A minibinder against a phage head-tail adaptor

The target is a phage head-tail adaptor, or possibly one domain of it, from a Gammaproteobacteria bacterium.

Target sequence: MSFDALLIHICNIGALTQGVGDAYGLPAETFPASYTDQECRIMANAGKEVKVGAEVYISDWTLFLPDDITVDEQDRISNIRLRSDSTVIDAGTYEVIKVIPRSDGVDEHHKELALRKVD

Starting binder, 92 residues: DDDDIIFVVKPNSNKPAYDEEDLDKTAKDVDFDIGDEDAKKLAEKILKDLENYQLLFMHVKRVKDKDGEIRSLLIEALQDKDGNNYVFGFPI

Backbone model:
Amino acid sequence: MSFDALLIHICNIGALTQGVGDAYGLPAETFPASYTDQECRIMANAGKEVKVGAEVYISDWTLFLPDDITVDEQDRISNIRLRSDSTVIDAGTYEVIKVIPRSDGVDEHHKELALRKVD
Amino acid sequence: DDDDIIFVVKPNSNKPAYDEEDLDKTAKDVDFDIGDEDAKKLAEKILKDLENYQLLFMHVKRVKDKDGEIRSLLIEALQDKDGNNYVFGFPI
């Protein structure tokens, strides 16, 4: 027990991919799906500040994932729904601003993500 | 291990978010072998109804049991609709 029992939500994860530049040399960014309906847990942050290097962000949500999920900063989280029946929790798209691996003292146990809404 | 619920703390209603230091100060003695029967029943009730609880925090804490063995616990704090807070610790 019981980390999986806490994962009562699902989400989609899009991995940042930079494409070829246009005629002016500007690379396109896309977020092809890396995971669909991925079990997770979301937690409200009440405007928590998150420091990433020299920058400070306001995080809207914290999201918890199993340790075997590949996710990096600037990836997208979207389509957050209840795991049991797919009821919409949040239809929006969020940027991953920080990924924190959490250890059980031996191995990585789970990942904790700070999320910010994409406007 | 379904019967390894270490402790349940039901803090006063309307208390602020709970942290590890406050948990240690307000929790009863931890018994890694058997949880309190009432605490186990409460945890089972809540785990079957998690959609109705807000998660306040989750993290891993390393603790030393009564035999001196170091164990890692997954600690969660949950809040019900009335503002009551519950803190659970599970071995991982």

The binder lies with its strands against the target. Its L47, L50, M58, L74, E76 and F90 cover the target's N-terminal residues M1, S2, F3, L6 and I8. Binder L55 rests on target R41, M43 and F64, while binder E51 reaches target L82 and S84. Binder R62, S72 and I92 meet the target loop around D104. All structures and changes in binding described here come from computation, and none has been checked by experiment.

Mutant 1. V60P changes a residue in the binder's second strand that only grazes target S103, D104, H109 and H110. Predicted affinity increases. The proline packs against all of these and target R102, and binder H59 and R62 gain contacts nearby, although binder S72 loses its hydrogen bond to the target D104 backbone. The compact, rigid ring probably fits this surface more closely than valine. The edit is kept.

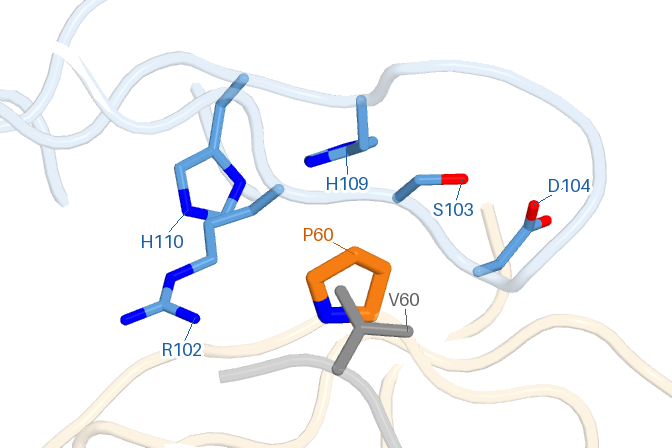
V60P beside target R102, S103, D104, H109 and H110, with the old side chain gray, the new one orange and target residues blue. Here and below, any dashes link polar atoms that lie close in one sampled model; only those that persist from model to model count as bonds in the text.

Mutant 2. D2V and E20D alter binder residues with no steady target contact, and F57G removes a ring that brushes target M43. Predicted binding is improved, and all three are carried forward. D20 forms a salt bridge with target R102, which binder H59 no longer packs against; V2 and G57 add no contact. The charge pair is a plausible cause, though its contribution is not isolated.

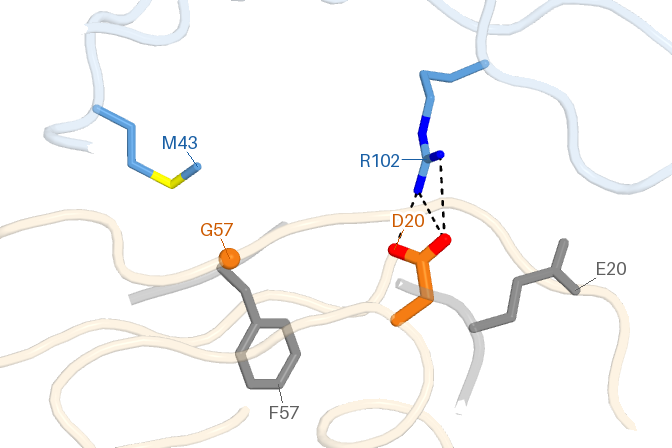
E20D and F57G with target M43 and R102, the old binder laid onto the new pose.

Mutant 3. L56Y, L74I and I92K come together. Binder L56 skims target M43, L74 packs against target F3 and H109, and I92 against H109. Predicted binding is much weaker than for the best design so far. I74 loses target F3, K92 trades its H109 packing for a salt bridge with target D104, and Y56 stays peripheral. Binder E51 also loses its hydrogen bond to target S84. The new charge pair apparently cannot make up for these losses.

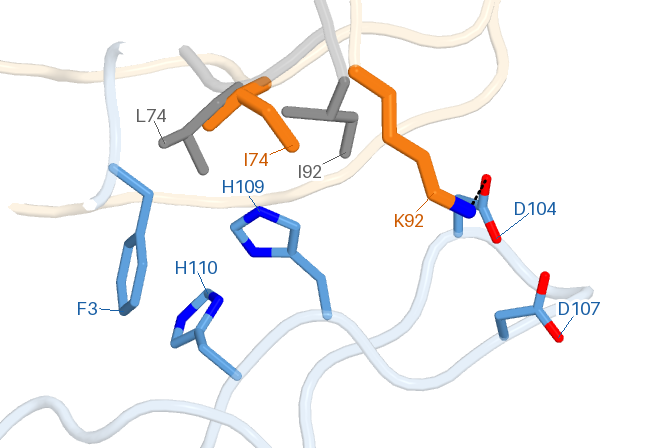
L74I and I92K with target F3, D104, D107, H109 and H110.

Mutant 4. The edits are E51K, P60V, S72G and L78R. Binder E51 contacts target L82 and hydrogen-bonds to S84, P60 sits on the target's R102–H110 patch, S72 hydrogen-bonds to target D104, and L78 lightly touches target L6. Predicted affinity decreases sharply, and the mutant cannot be placed reliably on the target. Undoing the proline probably costs something, given mutant 1, but the charge reversal at 51 and the other edits may contribute.

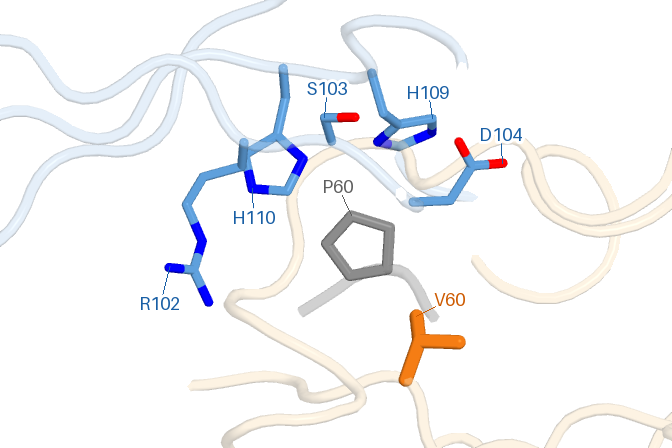
P60V with target R102, S103, D104, H109 and H110, the mutant laid onto the earlier design's pose.

Mutant 5. S13K, L47D and S72K replace a binder serine with no steady contact, a leucine against target M1, and the serine bonded to target D104. Predicted binding is stronger, so this becomes the best design so far. K72 forms a salt bridge with target D107, D47 still lies against M1, and K13 makes no steady contact. Lysine should suit this acidic loop, but the bridge comes and goes in later models, so it is an uncertain explanation.

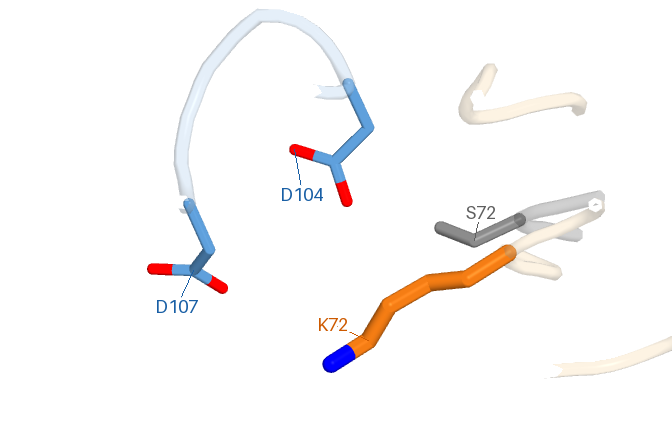
S72K with target D104 and D107.

Mutant 6. D1S, P11G and E37K change binder positions without steady target contacts, while H59L changes one at the fringe of target R102. The combination is computed to be favorable and is retained. The edited residues gain no contacts themselves, but binder V2 now packs against target M1, and binder M58 against target H110. The benefit may be indirect, and the contacts do not show which edit supplies it.

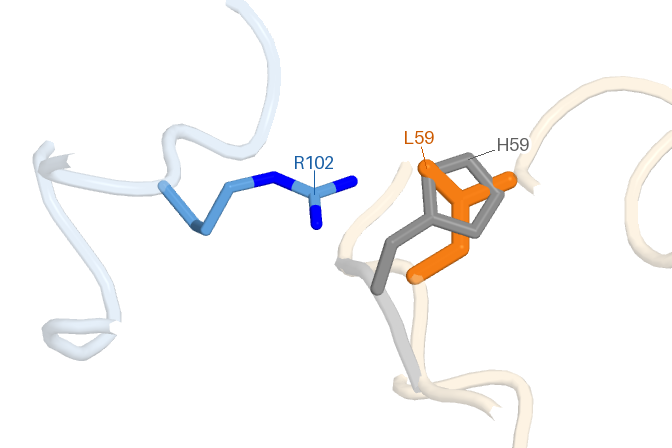
H59L with target R102.

Mutant 7. This mutant carries I46Y, Q54L, L56E and F90P. Binder I46 and F90 both lie against target M1, and F90 also against S2; Q54 and L56 just reach target R41 and M43, respectively. Predicted binding is greatly reduced, with no dependable bound structure. Proline at 90 removes an aromatic contact and a backbone NH from a strand, so it could disturb both interface and fold, though the other edits cannot be excluded.

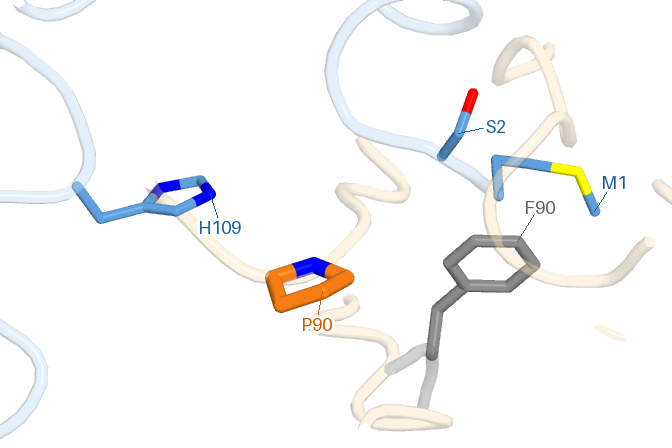
F90P with target M1, S2 and H109, the mutant laid onto the earlier design's pose.

Mutant 8. D31E lengthens an acidic side chain in a binder loop that has no steady contact with the target. Predicted binding is essentially unchanged. E31 makes no contact either, as might be expected of a conservative edit away from the interface, and it is not kept.

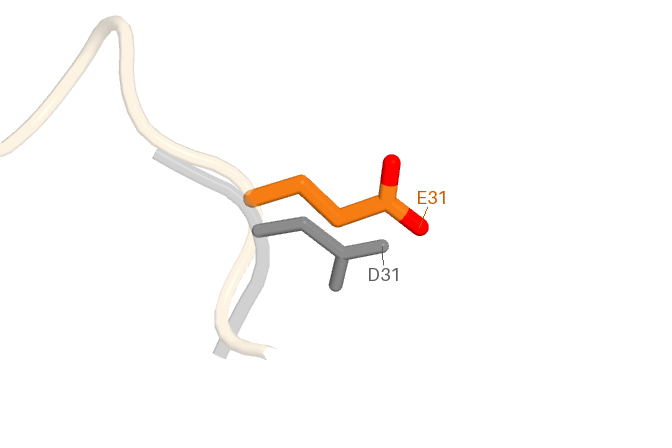
D31E, with no target residue close enough to be drawn.

Mutant 9. K61E, E76S and F90Y are combined. Binder K61 grazes target D104, E76 packs against target M1 and L6 and hydrogen-bonds to the M1 backbone, and F90 covers target M1 and S2. The set is computed to be strongly unfavorable. Y90 keeps its packing and adds a hydrogen bond to the target F3 backbone, but S76 hardly reaches L6 and E61 has no steady contact. The salt bridge from binder D20 to target R102 also disappears. An extra acid near the target's acidic loop and a shorter side chain at 76 could both hurt.

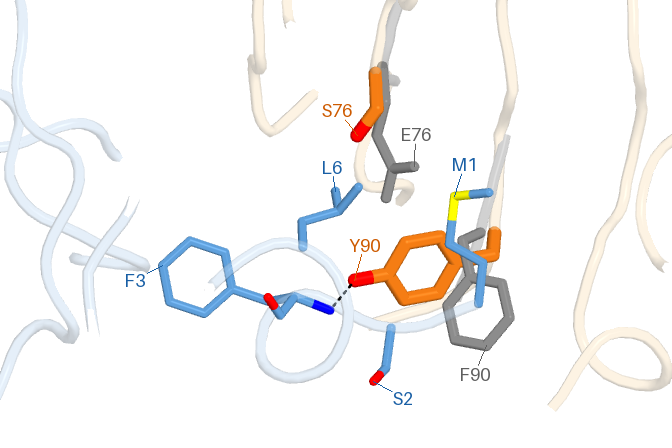
F90Y and E76S with target M1, S2, F3 and L6.

Mutant 10. L50M, L55M and P60A alter binder residues that pack, respectively, against target M1 and A5, against R41, M43 and F64, and against the R102–H110 patch. Predicted affinity decreases markedly. M50 shifts to target L6 and I8, M55 keeps its partners and adds L6, and A60 retains only target D104 and H109. The binder's D20 salt bridge and its E76 hydrogen bond are lost too. Alanine likely underfills the proline's site, although the methionines may share the cost.

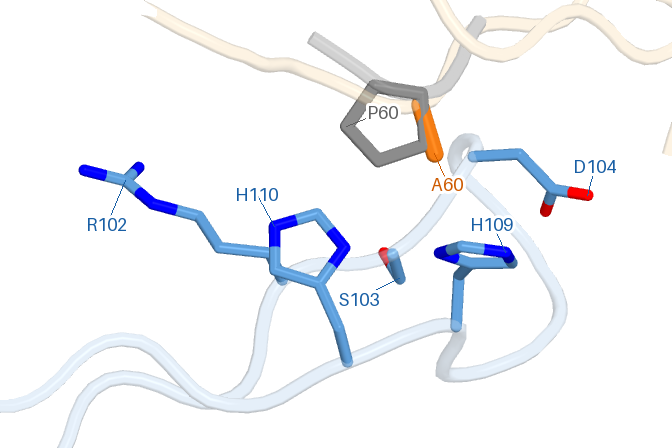
P60A with target R102, S103, D104, H109 and H110.

Mutant 11. I92V shortens the binder's last residue, which rests on target H109. Predicted affinity stays about the same. Valine preserves that contact, suggesting that the extra methyl group is dispensable. A backbone hydrogen bond from binder M58 to target R102 appears, and binder K72 again pairs with target D107, without evident benefit. I92 stays.

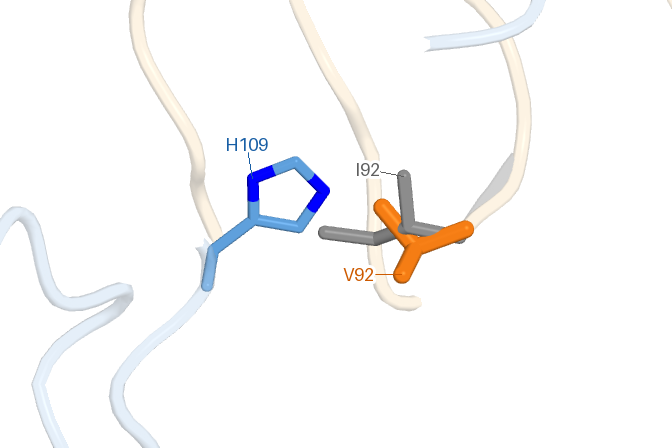
I92V with target H109.

Mutant 12. E51R, L59M and L74P affect the binder's contacts with target L82 and S84, its light touch on target R102, and its packing against target F3 and H109, in that order. Predicted binding is far weaker, and no trustworthy pose emerges. Proline may disrupt the binder's third strand. A positive charge at 51 again accompanies an unresolved pose, as in mutant 4, but neither mutant tests it alone.

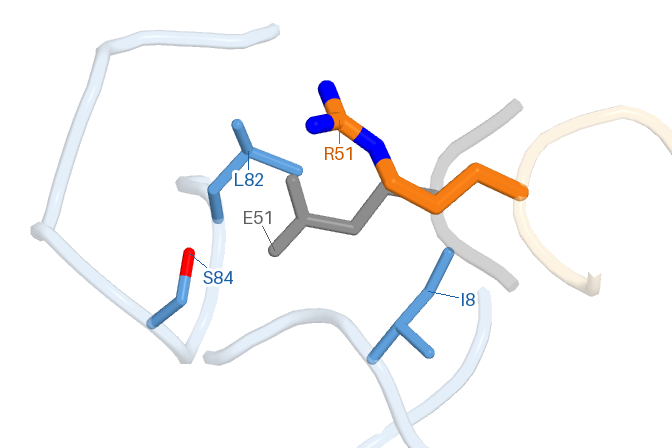
E51R with target I8, L82 and S84.

Mutant 13. E76V replaces the binder glutamate that hydrogen-bonds to the target M1 backbone and packs against M1 and L6. There is little change in predicted binding, and the edit is not adopted. V76 keeps only L6. Binder S1 and I5 pick up target M1 as V2 and I46 release it. The hydrogen bond thus seems replaceable, and its loss alone is unlikely to explain mutant 9, where serine also gives up most of the L6 packing.

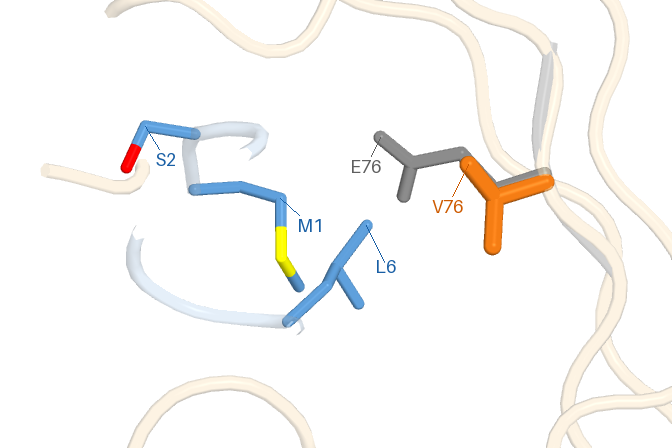
E76V with target M1, S2 and L6.

Mutant 14. The edits are L55A, L56M, P60L and I92F. Binder L55 spans target R41, M43 and F64, L56 skims M43, P60 fills the R102–H110 patch, and I92 touches target H109. Predicted binding is reduced substantially. A55 keeps only M43, and L60 loses target S103 and D104. F92 adds a contact with D104, while M56 remains marginal. Poorer packing at 55 and 60 is the likeliest reason, though their effects cannot be separated.

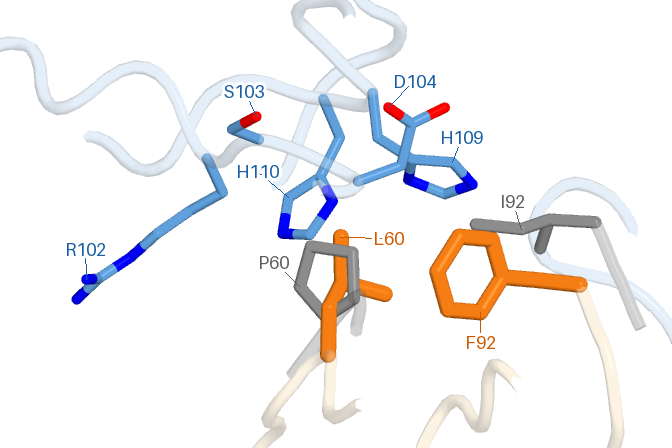
P60L and I92F with target R102, S103, D104, H109 and H110.

Mutant 15. K61R, R62T and L74Y are made together. Binder K61 lightly touches target D104, R62 forms salt bridges with target D104 and D107 and packs against V106, and L74 sits on target F3 and H109. These edits are computed to be highly unfavorable. R61 remains peripheral, and T62 offers only a hydrogen bond to the D104 backbone. Y74 leaves H109 and hydrogen-bonds to the backbone of target M1, S2 and F3. The new bonds, and a salt bridge from binder K72 to target D104, seem a poor exchange for the arginine's charge pairing and the leucine's fit.

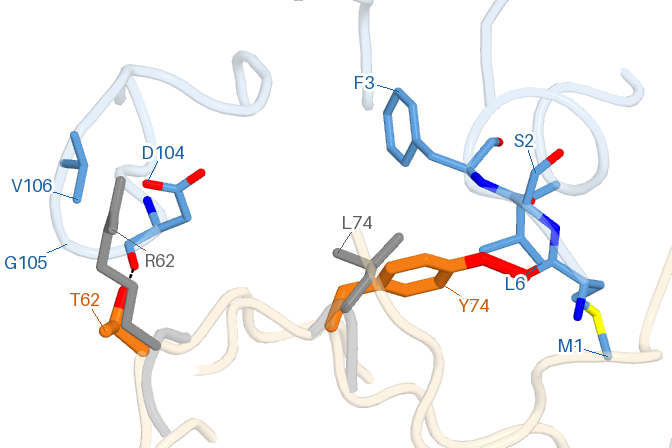
L74Y and R62T with target M1, S2, F3, L6, D104, G105 and V106.

Mutant 16. L50K, L55Y, M58K and F90Q all replace hydrophobic binder residues. L50 packs against target M1 and A5, L55 against R41, M43 and F64, M58 against F3, F64 and H110, and F90 against M1 and S2. Predicted affinity decreases steeply, and the binding mode is left undetermined. Charged and polar groups are probably costly to bury on this largely nonpolar surface, and tyrosine may crowd the site at 55.

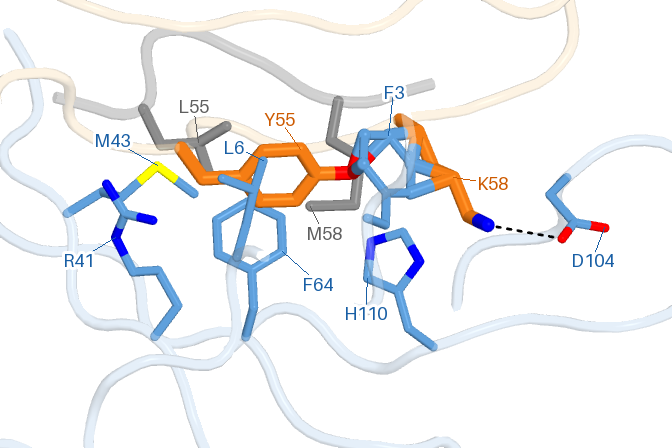
M58K and L55Y with target F3, L6, R41, M43, F64, D104 and H110.

The best design overall is mutant 6, which accumulates D1S, D2V, P11G, S13K, E20D, E37K, L47D, F57G, H59L, V60P and S72K. Its predicted binding is far stronger than that of the starting design, and its interface is modelled with confidence.

Final sequence: SVDDIIFVVKGNKNKPAYDDEDLDKTAKDVDFDIGDKDAKKLAEKIDKDLENYQLLGMLPKRVKDKDGEIRKLLIEALQDKDGNNYVFGFPI

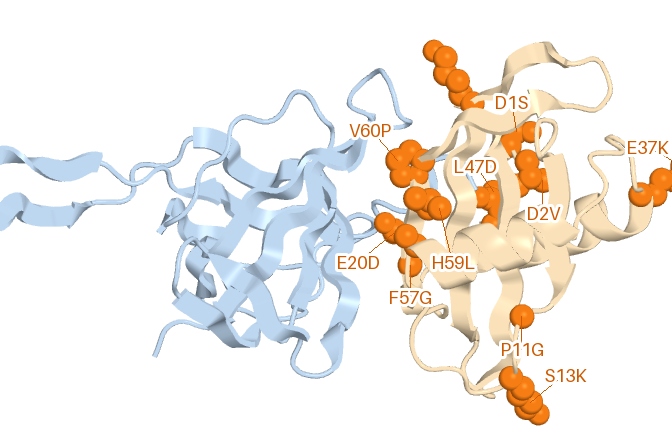
The whole final complex, with the target pale blue, the binder pale orange and side chains that differ from the start as orange spheres.

The predictions favor a hydrophobic binder face over the target's N-terminus and neighboring strands. It consists of L50 and F90 on target M1, L55 on target R41, M43 and F64, M58 on target F3 and F64, and L74 between target F3 and H109. Beside it, they favor proline at 60 against the target's R102–H110 patch, the only improvement isolated by a single edit. Around the edge they favor arginine at 62, and perhaps lysine at 72, toward target D104 and D107, aspartate at 20 toward target R102, and glutamate at 51 toward target S84. Valine is tolerated at 76 and at 92, each tested separately.

The predictions argue against shrinking the hydrophobic residues or making them polar, placing proline at 74 or 90, reversing the charge at 51, and removing it at 62. These cautions come from combined edits, so they are less certain for any one position. In these models, a new hydrogen bond or salt bridge does not rescue a mutant that gives up established packing.